Researcher: How can a nanobody grip a surface where charged side chains lie among hydrophobic ones and exposed backbone? The target is a bacterial type I restriction enzyme R protein N-terminal domain-containing protein.

Its sequence: MNNDINPPETISDFITGRPLPNEGAEANRQAVERYLVGEKAFQPADIDVNYPIAVMLGTEIYRSRIDLIVHVSGRIVMAIKCAAGSLESRQREIVAGARLLTSYQVPLSVVSDGRTAVVYDTVSGKKIGTGMDAIPGRKAAVQLARNTEFVPYPADRHERESIIFKSYDAMNVNITRKEAG

The starting nanobody: EVQLVESGGGLVQPGGSLRLSCAASGFPFDASQMSWVRQAPGKGLEWVAVIDGAGNITDYVDSVKGRFTISRDNAKKSLYLQMNSLRAEDTAVYYCARVRSWDPSSDTYEFDVRGQGTLVTVSS

Predicted complex (target, then binder):
């Protein structure tokens, strides 16, 4: 009699301890979470998982989540999209999210699959580093928080940036929700 | 140490108004999405209102829309709930809460920190 052992249906989030589906997309976020804590000296309390974001489109609100945010010294310093496939195709989404997430532009926008990363300067939208090593460690993040002039995204551009965020984010949701199994 | 301290509750007649305040400390308040939740006697927690970190985007449970207004002052690290046209069914302990996550499939918020609450009693 052959007894196959099924893999667990859920795993625990490294930061929050909450159950997650045992799926490849979750594995990437877990890899990034473990890297930030294990290799970059962040504490779990510095990191929020599936952080809510809302943007205004005319009179309608579009709600979504940012995979990870990192905060030190009372400031969010990084917004991170945990992705599979082409990381650079996610630049517009995470930069728009980082501009609109809070009362100021979050200075670093990061896309990572846990094996590599691309880091963008949120204000300019320009790539400033590639590879997991381009993600700052906690000490550098504290210095960034001290040295950055945190300014809001210009109000007259909010709706345009909100449309950009929704367009890319809604594509991710549709792809994820595709009924094929 | 994360703290949320509510105040401003009390006894009020139906149709009256109250303003609740919440003093926040120990976390990046202006980066945090915040909420008011309430618990009526013998009931579970009910989400009442939510506000984004910038203070620009709000939402409310249907039963309070048009009567309650959530706001924040990031310089003072304070969250507010203006409650107008109060009804007996608004009687509850009101809690200031920090949003941890939002689940789009159930359209529910999860909260990781809340204060000890402030009692609002609406009675003639």
């Amino acid at each position: 009699m052959n007894n196959d052992i099924n893999p667990p249906e859920t795993i625990s989030d490294f930061i929050t301890g909450r159950p997650l589906p045992n799926e490849g997309a979750e594995a990437n976020r877990q890899a990034v979470e473990r890297y930030l804590v294990g290799e970059k000296a962040f504490q779990p309390a510095d990191i929020d998982v599936n952080y809510p974001i809302a943007v205004m489109l005319g009179t309608e609100i579009y709600r979504s989540r940012i995979d990870l945010i990192v905060h030190v010294s009372g400031r969010i310093v990084m917004a991170i999209k945990c992705a599979a496939g082409s990381l650079e195709s996610r630049q517009r989404e995470i930069v728009a999210g980082a501009r609109l997430l809070t009362s100021y532009q979050v200075p670093l926008s990061v896309v990572s699959d846990g094996r590599t990363a691309v880091v963008y300067d949120t204000v300019s939208g320009k790539k400033i580093g590639t590879g997991m090593d381009a993600i700052p460690g906690r000490k550098a993040a504290v210095q960034l928080a001290r040295n950055t002039e945190f300014v809001p995204y210009p109000a007259d551009r909010h709706e345009r940036e909100s449309i950009i965020f929704k367009s890319y984010d809604a594509m991710n949701v549709n792809i994820t929700r595709k009924e094929a199994g | 140490e994360v703290q949320l301290v509510e105040s401003g509750g009390g006894l009020v007649q139906p149709g009256g108004s109250l303003r609740l305040s919440c003093a926040a400390s120990g976390f990046p308040f202006d980066a945090s999405q915040m909420s008011w939740v309430r618990q009526a006697p013998g009931k579970g927690l009910e989400w009442v209102a939510v506000i984004d970190g910038a203070g620009n985007i709000t939402d409310y449970v249907d039963s309070v829309k048009g009567r309650f207004t959530i706001s924040r002052d990031n310089a003072k690290k304070s969250l507010y709930l203006q409650m107008n046209s109060l009804r007996a069914e608004d009687t509850a302990v009101y809690y200031c809460a920090r949003v941890r996550s939002w689940d789009p499939s159930s359209d529910t918020y999860e909260f990781d920190v809340r204060g000890q609450g402030t009692l609002v009693t609406v009675s003639s």

Modeller: Every structure and binding outcome here is computed rather than measured. Each variant is compared with the working design, the best so far, and only improvements carry forward.

Researcher: What does W to D at position 102, in CDR3, do?

Modeller: Predicted binding is weaker. The tryptophan rests against target R63 and S64, whereas the aspartate variant has no reliable pose. Aromatic packing may matter more here than a charge complementary to arginine.

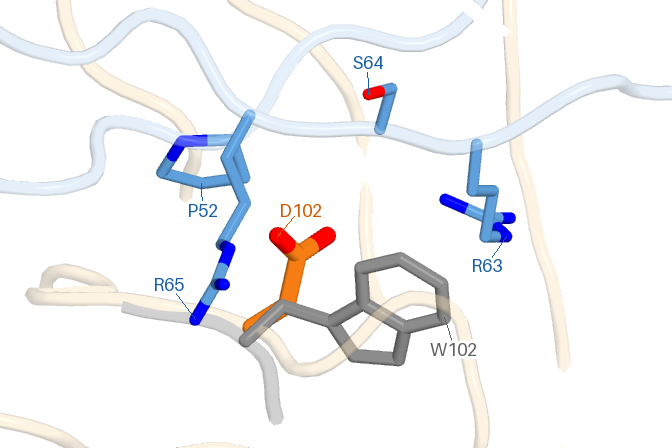
W to D at position 102, overlaid on the earlier pose, with the old side chain gray, the new orange, and target P52, R63, S64 and R65 blue. Here and below, any dashes link polar atoms that lie close in one sampled model; the text follows the consensus of the predictions, so the two can differ.

Researcher: And D to Q at position 30 with Y to R at position 109?

Modeller: The pair is expected to reduce affinity. In CDR1, D30 forms a salt bridge with target R75, while CDR3's Y109 hydrogen-bonds to target R63. The variant cannot be placed confidently, and neither mutation can be blamed alone.

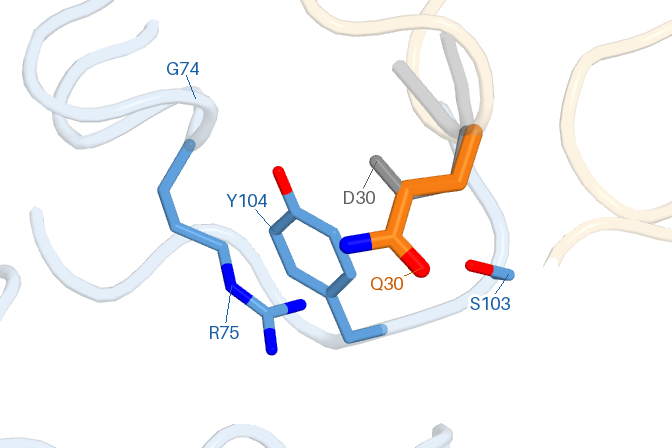
D to Q at position 30, near target R75 and S103.

Researcher: What about D to G at position 30 alone?

Modeller: Predicted affinity falls. Glycine has no side chain to reach target R75, a plausible cause, although the new pose is uncertain.

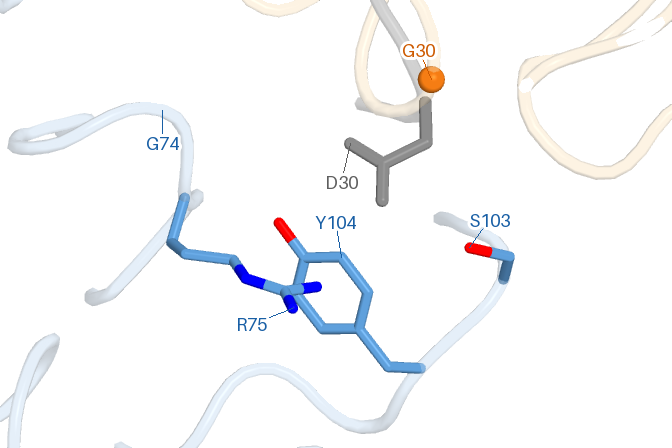
D to G at position 30, near target G74 and R75.

Researcher: In CDR2, I to A at position 57?

Modeller: Predicted binding is stronger, so alanine stays. It keeps isoleucine's contacts with target A54, V55 and M56, while binder D59 takes over packing against target I61. A smaller side chain may let the loop settle onto this hydrophobic patch.

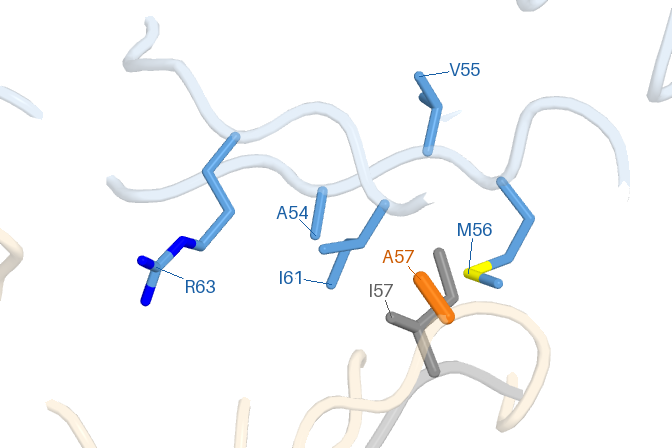
I to A at position 57, beside target A54, V55, M56 and I61.

Researcher: How about G to Q at position 53 with A to H at position 54?

Modeller: Together they are expected to reduce affinity greatly. Binder G53 grazes target T102 and S103, and binder A54 leans on that serine. Larger residues may crowd this CDR2 turn, but no dependable pose shows it.

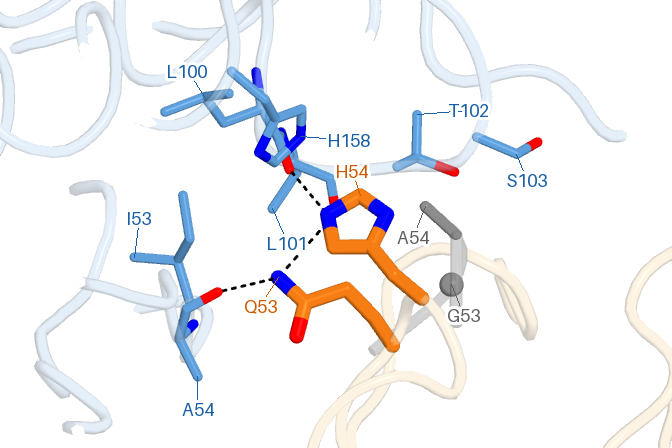
G to Q at position 53 and A to H at position 54, near target L100, T102 and S103.

Researcher: And D to I at position 52 with W to Y at position 102?

Modeller: This is expected to enhance affinity, and both join the working design. Binder I52 packs against target A54, which aspartate only brushed. Y102 retains tryptophan's packing and adds a backbone-to-backbone hydrogen bond with target N50. Binder D103 gains a salt bridge to target R65, though Y109 loses its bond to target R63. Either mutation could be responsible.

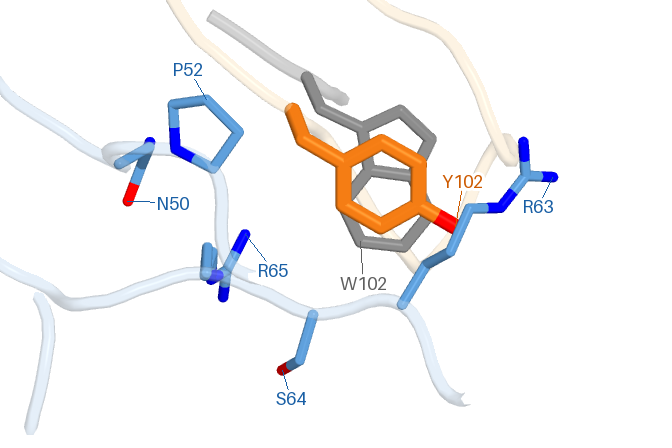
W to Y at position 102, beside target N50, P52 and R63.

Researcher: What follows from P to Y at position 104?

Modeller: Predicted binding is much weaker. Tyrosine keeps proline's contact with target R65 and reaches V173 and R177, but binder D103 loses its salt bridge and binder S101 leaves target N50. Proline's rigidity may hold CDR3 in shape.

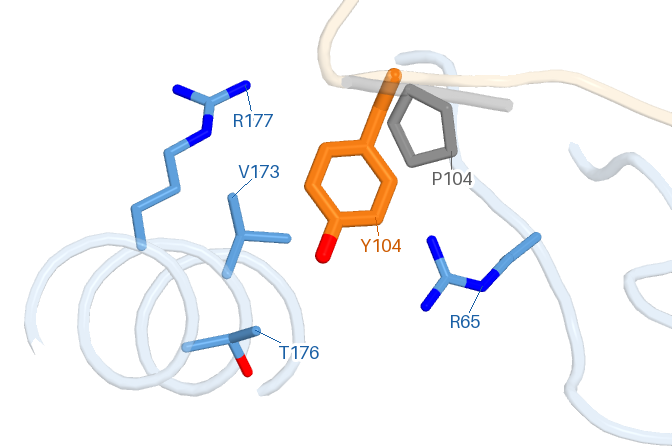
P to Y at position 104, near target R65, V173 and R177.

Researcher: What does D to G at position 30 do in this working design?

Modeller: It weakens predicted binding. Backbone hydrogen bonds to target T102 and S103 survive, but the bridge to R75 goes, suggesting that the side chain contributes too.

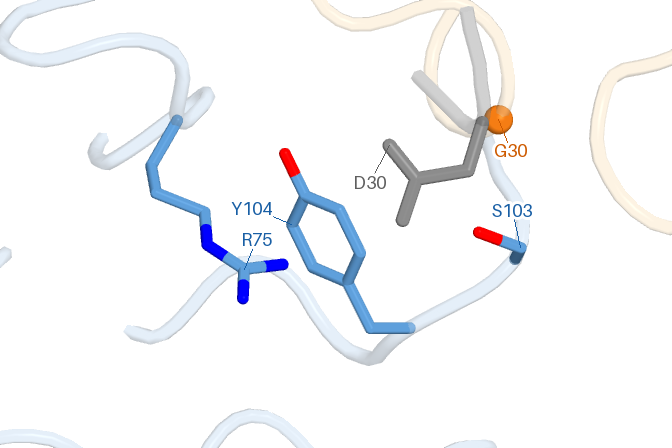
D to G at position 30, beside target R75, S103 and Y104.

Researcher: And I to L at position 52?

Modeller: Expected affinity drops sharply. Both isomers touch target A54, yet binder A31 loses its backbone bond to target T102, and binder A57 its contact with target V55. Isoleucine's branching near the backbone may seat the loops better.

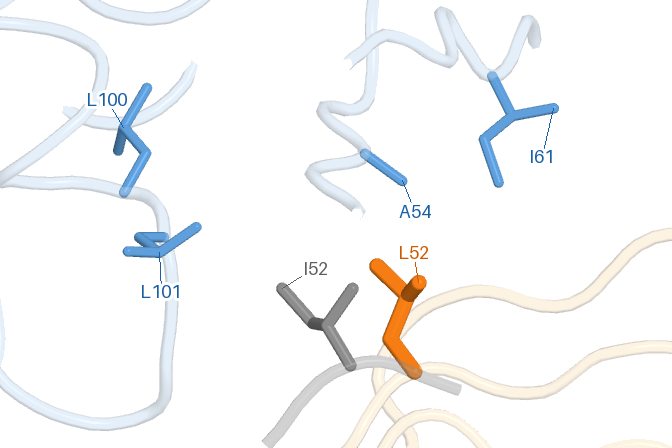
I to L at position 52, near target A54, I61 and L100.

Researcher: How does G to E at position 55 fare?

Modeller: Predicted binding is stronger, and the mutation is kept. Glycine has no lasting contact, whereas glutamate lies against target H158 and hydrogen-bonds to it, replacing a bond from binder N56. Binder Q33 also gains bonds to the backbone of target P52 and L101. These gains apparently outweigh losing binder D30's salt bridge.

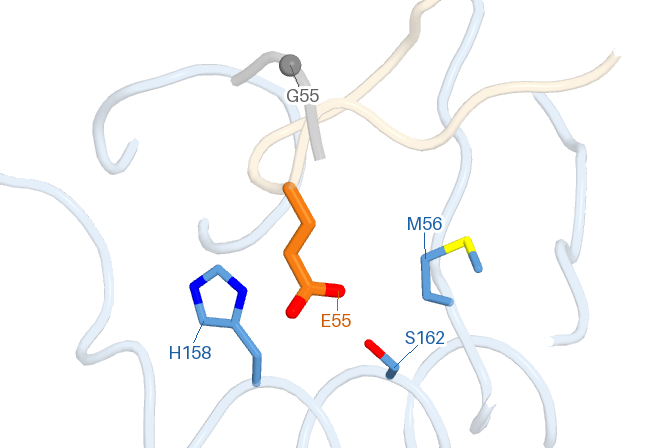
G to E at position 55, with the old binder overlaid on the new pose, near target M56 and H158.

Researcher: What about D to Y at position 30?

Modeller: It is expected to enhance affinity, so it carries forward. Aspartate by now makes only backbone hydrogen bonds. Tyrosine hydrogen-bonds to target R75 and packs against S103 and Y104, so a ring with a polar tip seems to suit this patch. Elsewhere, framework W47 and binder Y102 gain contacts with target R63.

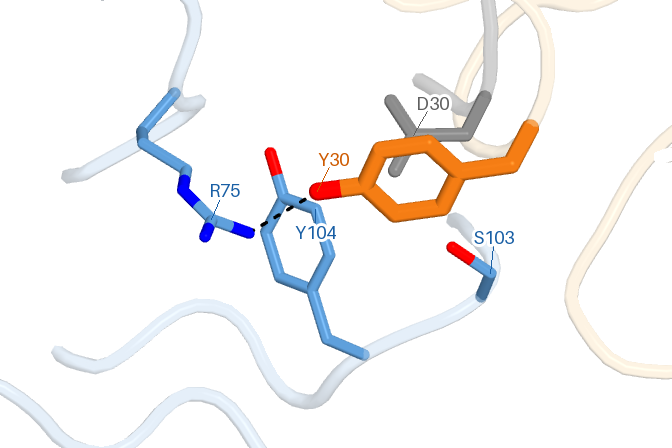
D to Y at position 30, beside target R75, S103 and Y104.

Researcher: And E to Y at position 55 with R to P at position 100?

Modeller: Predicted binding is far weaker. Tyrosine still touches target H158 and bonds to S103's backbone, but loses glutamate's hydrogen bonds to target H158 and M56. Proline removes CDR3's salt bridge to target D48. The two effects cannot be separated here.

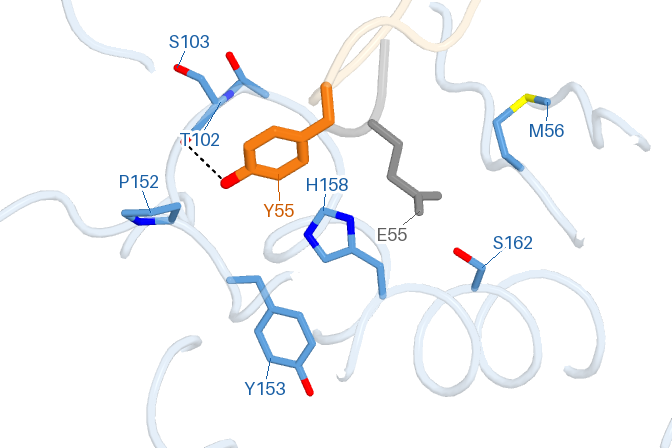
E to Y at position 55, near target M56, S103, P152 and H158.

Researcher: What comes of A to I at position 54?

Modeller: A large loss of affinity is predicted. Isoleucine touches more residues but forfeits alanine's backbone-to-backbone bond with target L100, and binder Y30 loses its bond to target R75. The bulk may push neighboring CDR1 out of place.

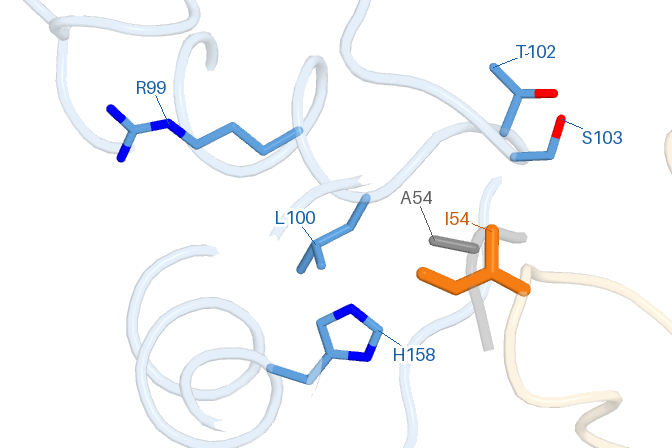
A to I at position 54, beside target L100, T102 and H158.

Researcher: And D to I at position 59?

Modeller: Predicted binding is essentially unchanged, so aspartate remains. Isoleucine preserves packing against target I61 and R63 without the salt bridge to that arginine, suggesting the charge is dispensable.

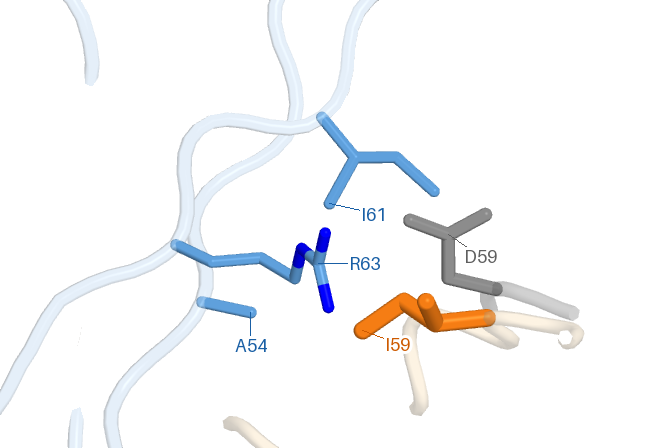
D to I at position 59, near target I61 and R63.

Researcher: How about G to A at position 53?

Modeller: That is expected to reduce affinity sharply. Glycine skims target A54 and L100 through T102. Even a methyl group may not fit, or the turn may need glycine's flexibility; without a trustworthy pose, both remain guesses.

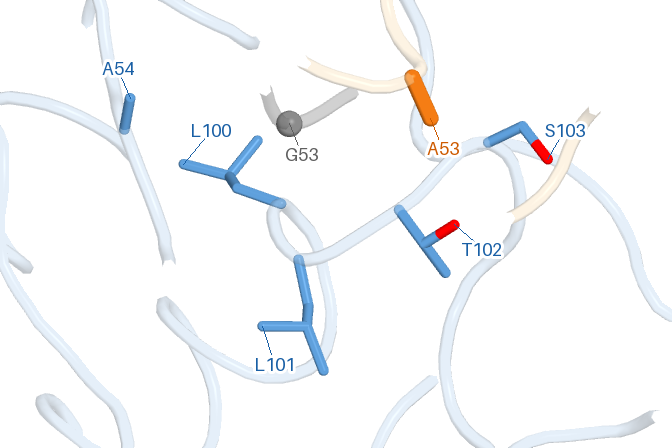
G to A at position 53, overlaid on the earlier pose, near target L100, L101 and T102.

Researcher: What does R to N at position 100 do?

Modeller: Predicted binding becomes much weaker. Short, neutral asparagine loses arginine's packing and salt bridge with target D48. Binder D103 regains its bridge to target R65, apparently without compensating.

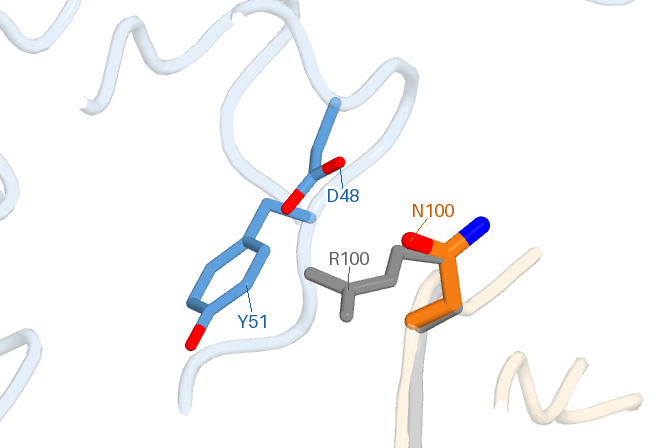
R to N at position 100, beside target D48 and Y51.

Researcher: And A to V at position 57?

Modeller: Expected affinity is about level, and alanine stays. Valine adds contact with target V55 while binder E55 loses packing against target M56, perhaps an even trade.

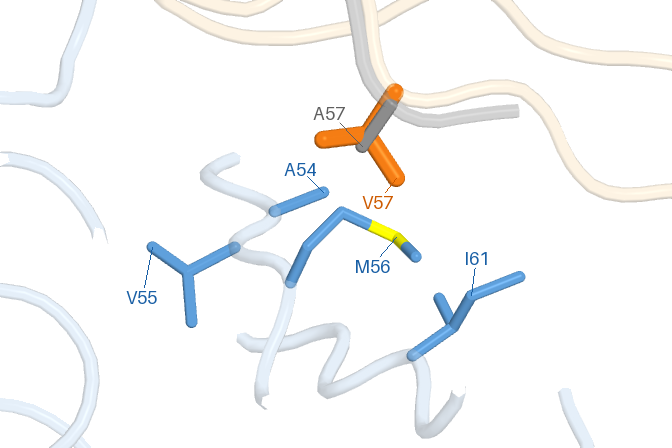
A to V at position 57, near target V55, M56 and I61.

Researcher: What about S to T at position 101?

Modeller: Predicted binding is weaker. Both CDR3 residues sit against target N50, so the contacts do not explain the difference.

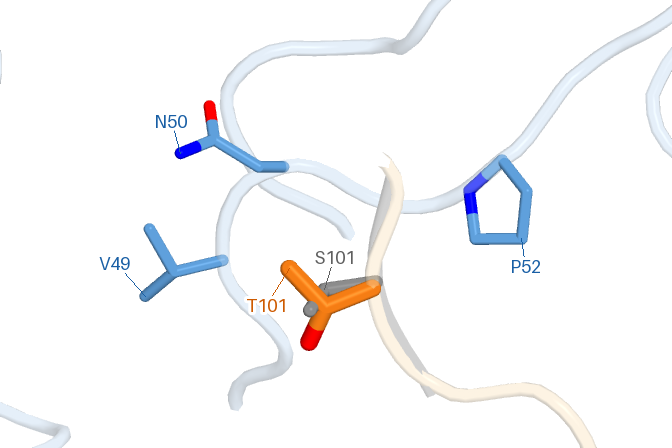
S to T at position 101, beside target V49, N50 and P52.

Researcher: Which design comes out best?

Modeller: The one carrying Y30, I52, E55, A57 and Y102. Its predicted binding is far stronger than the starting nanobody's, and its interface is modeled with confidence.

Its sequence: EVQLVESGGGLVQPGGSLRLSCAASGFPFYASQMSWVRQAPGKGLEWVAVIIGAENATDYVDSVKGRFTISRDNAKKSLYLQMNSLRAEDTAVYYCARVRSYDPSSDTYEFDVRGQGTLVTVSS

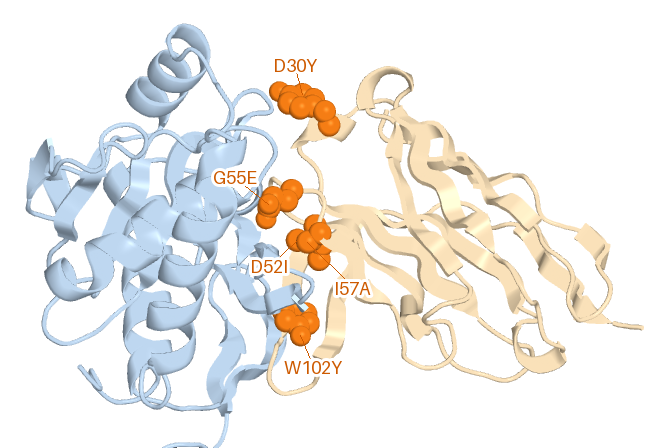
The final complex, with the target pale blue, the binder pale orange and the changed side chains as orange spheres.

Researcher: So what does this target want from a binder?

Modeller: In CDR1, the predictions favor tyrosine at 30, combining packing with a hydrogen bond to target R75. In CDR2, they favor isoleucine at 52 against the target's hydrophobic strand, glycine at 53, alanine at 54, and glutamate at 55 facing target H158. Alanine or valine suits 57, and 59 accepts aspartate or isoleucine. In CDR3, they favor arginine at 100 opposite target D48, serine at 101, an aromatic ring at 102 against target P52 and R63, and proline at 104.

The predictions argue against enlarging binder positions 53 and 54, stripping the side chain from 30, neutralizing 100 or placing aspartate at 102. Even conservative swaps at 52 and 101 cost predicted affinity, and touching more of the target need not help when existing hydrogen bonds or salt bridges are lost.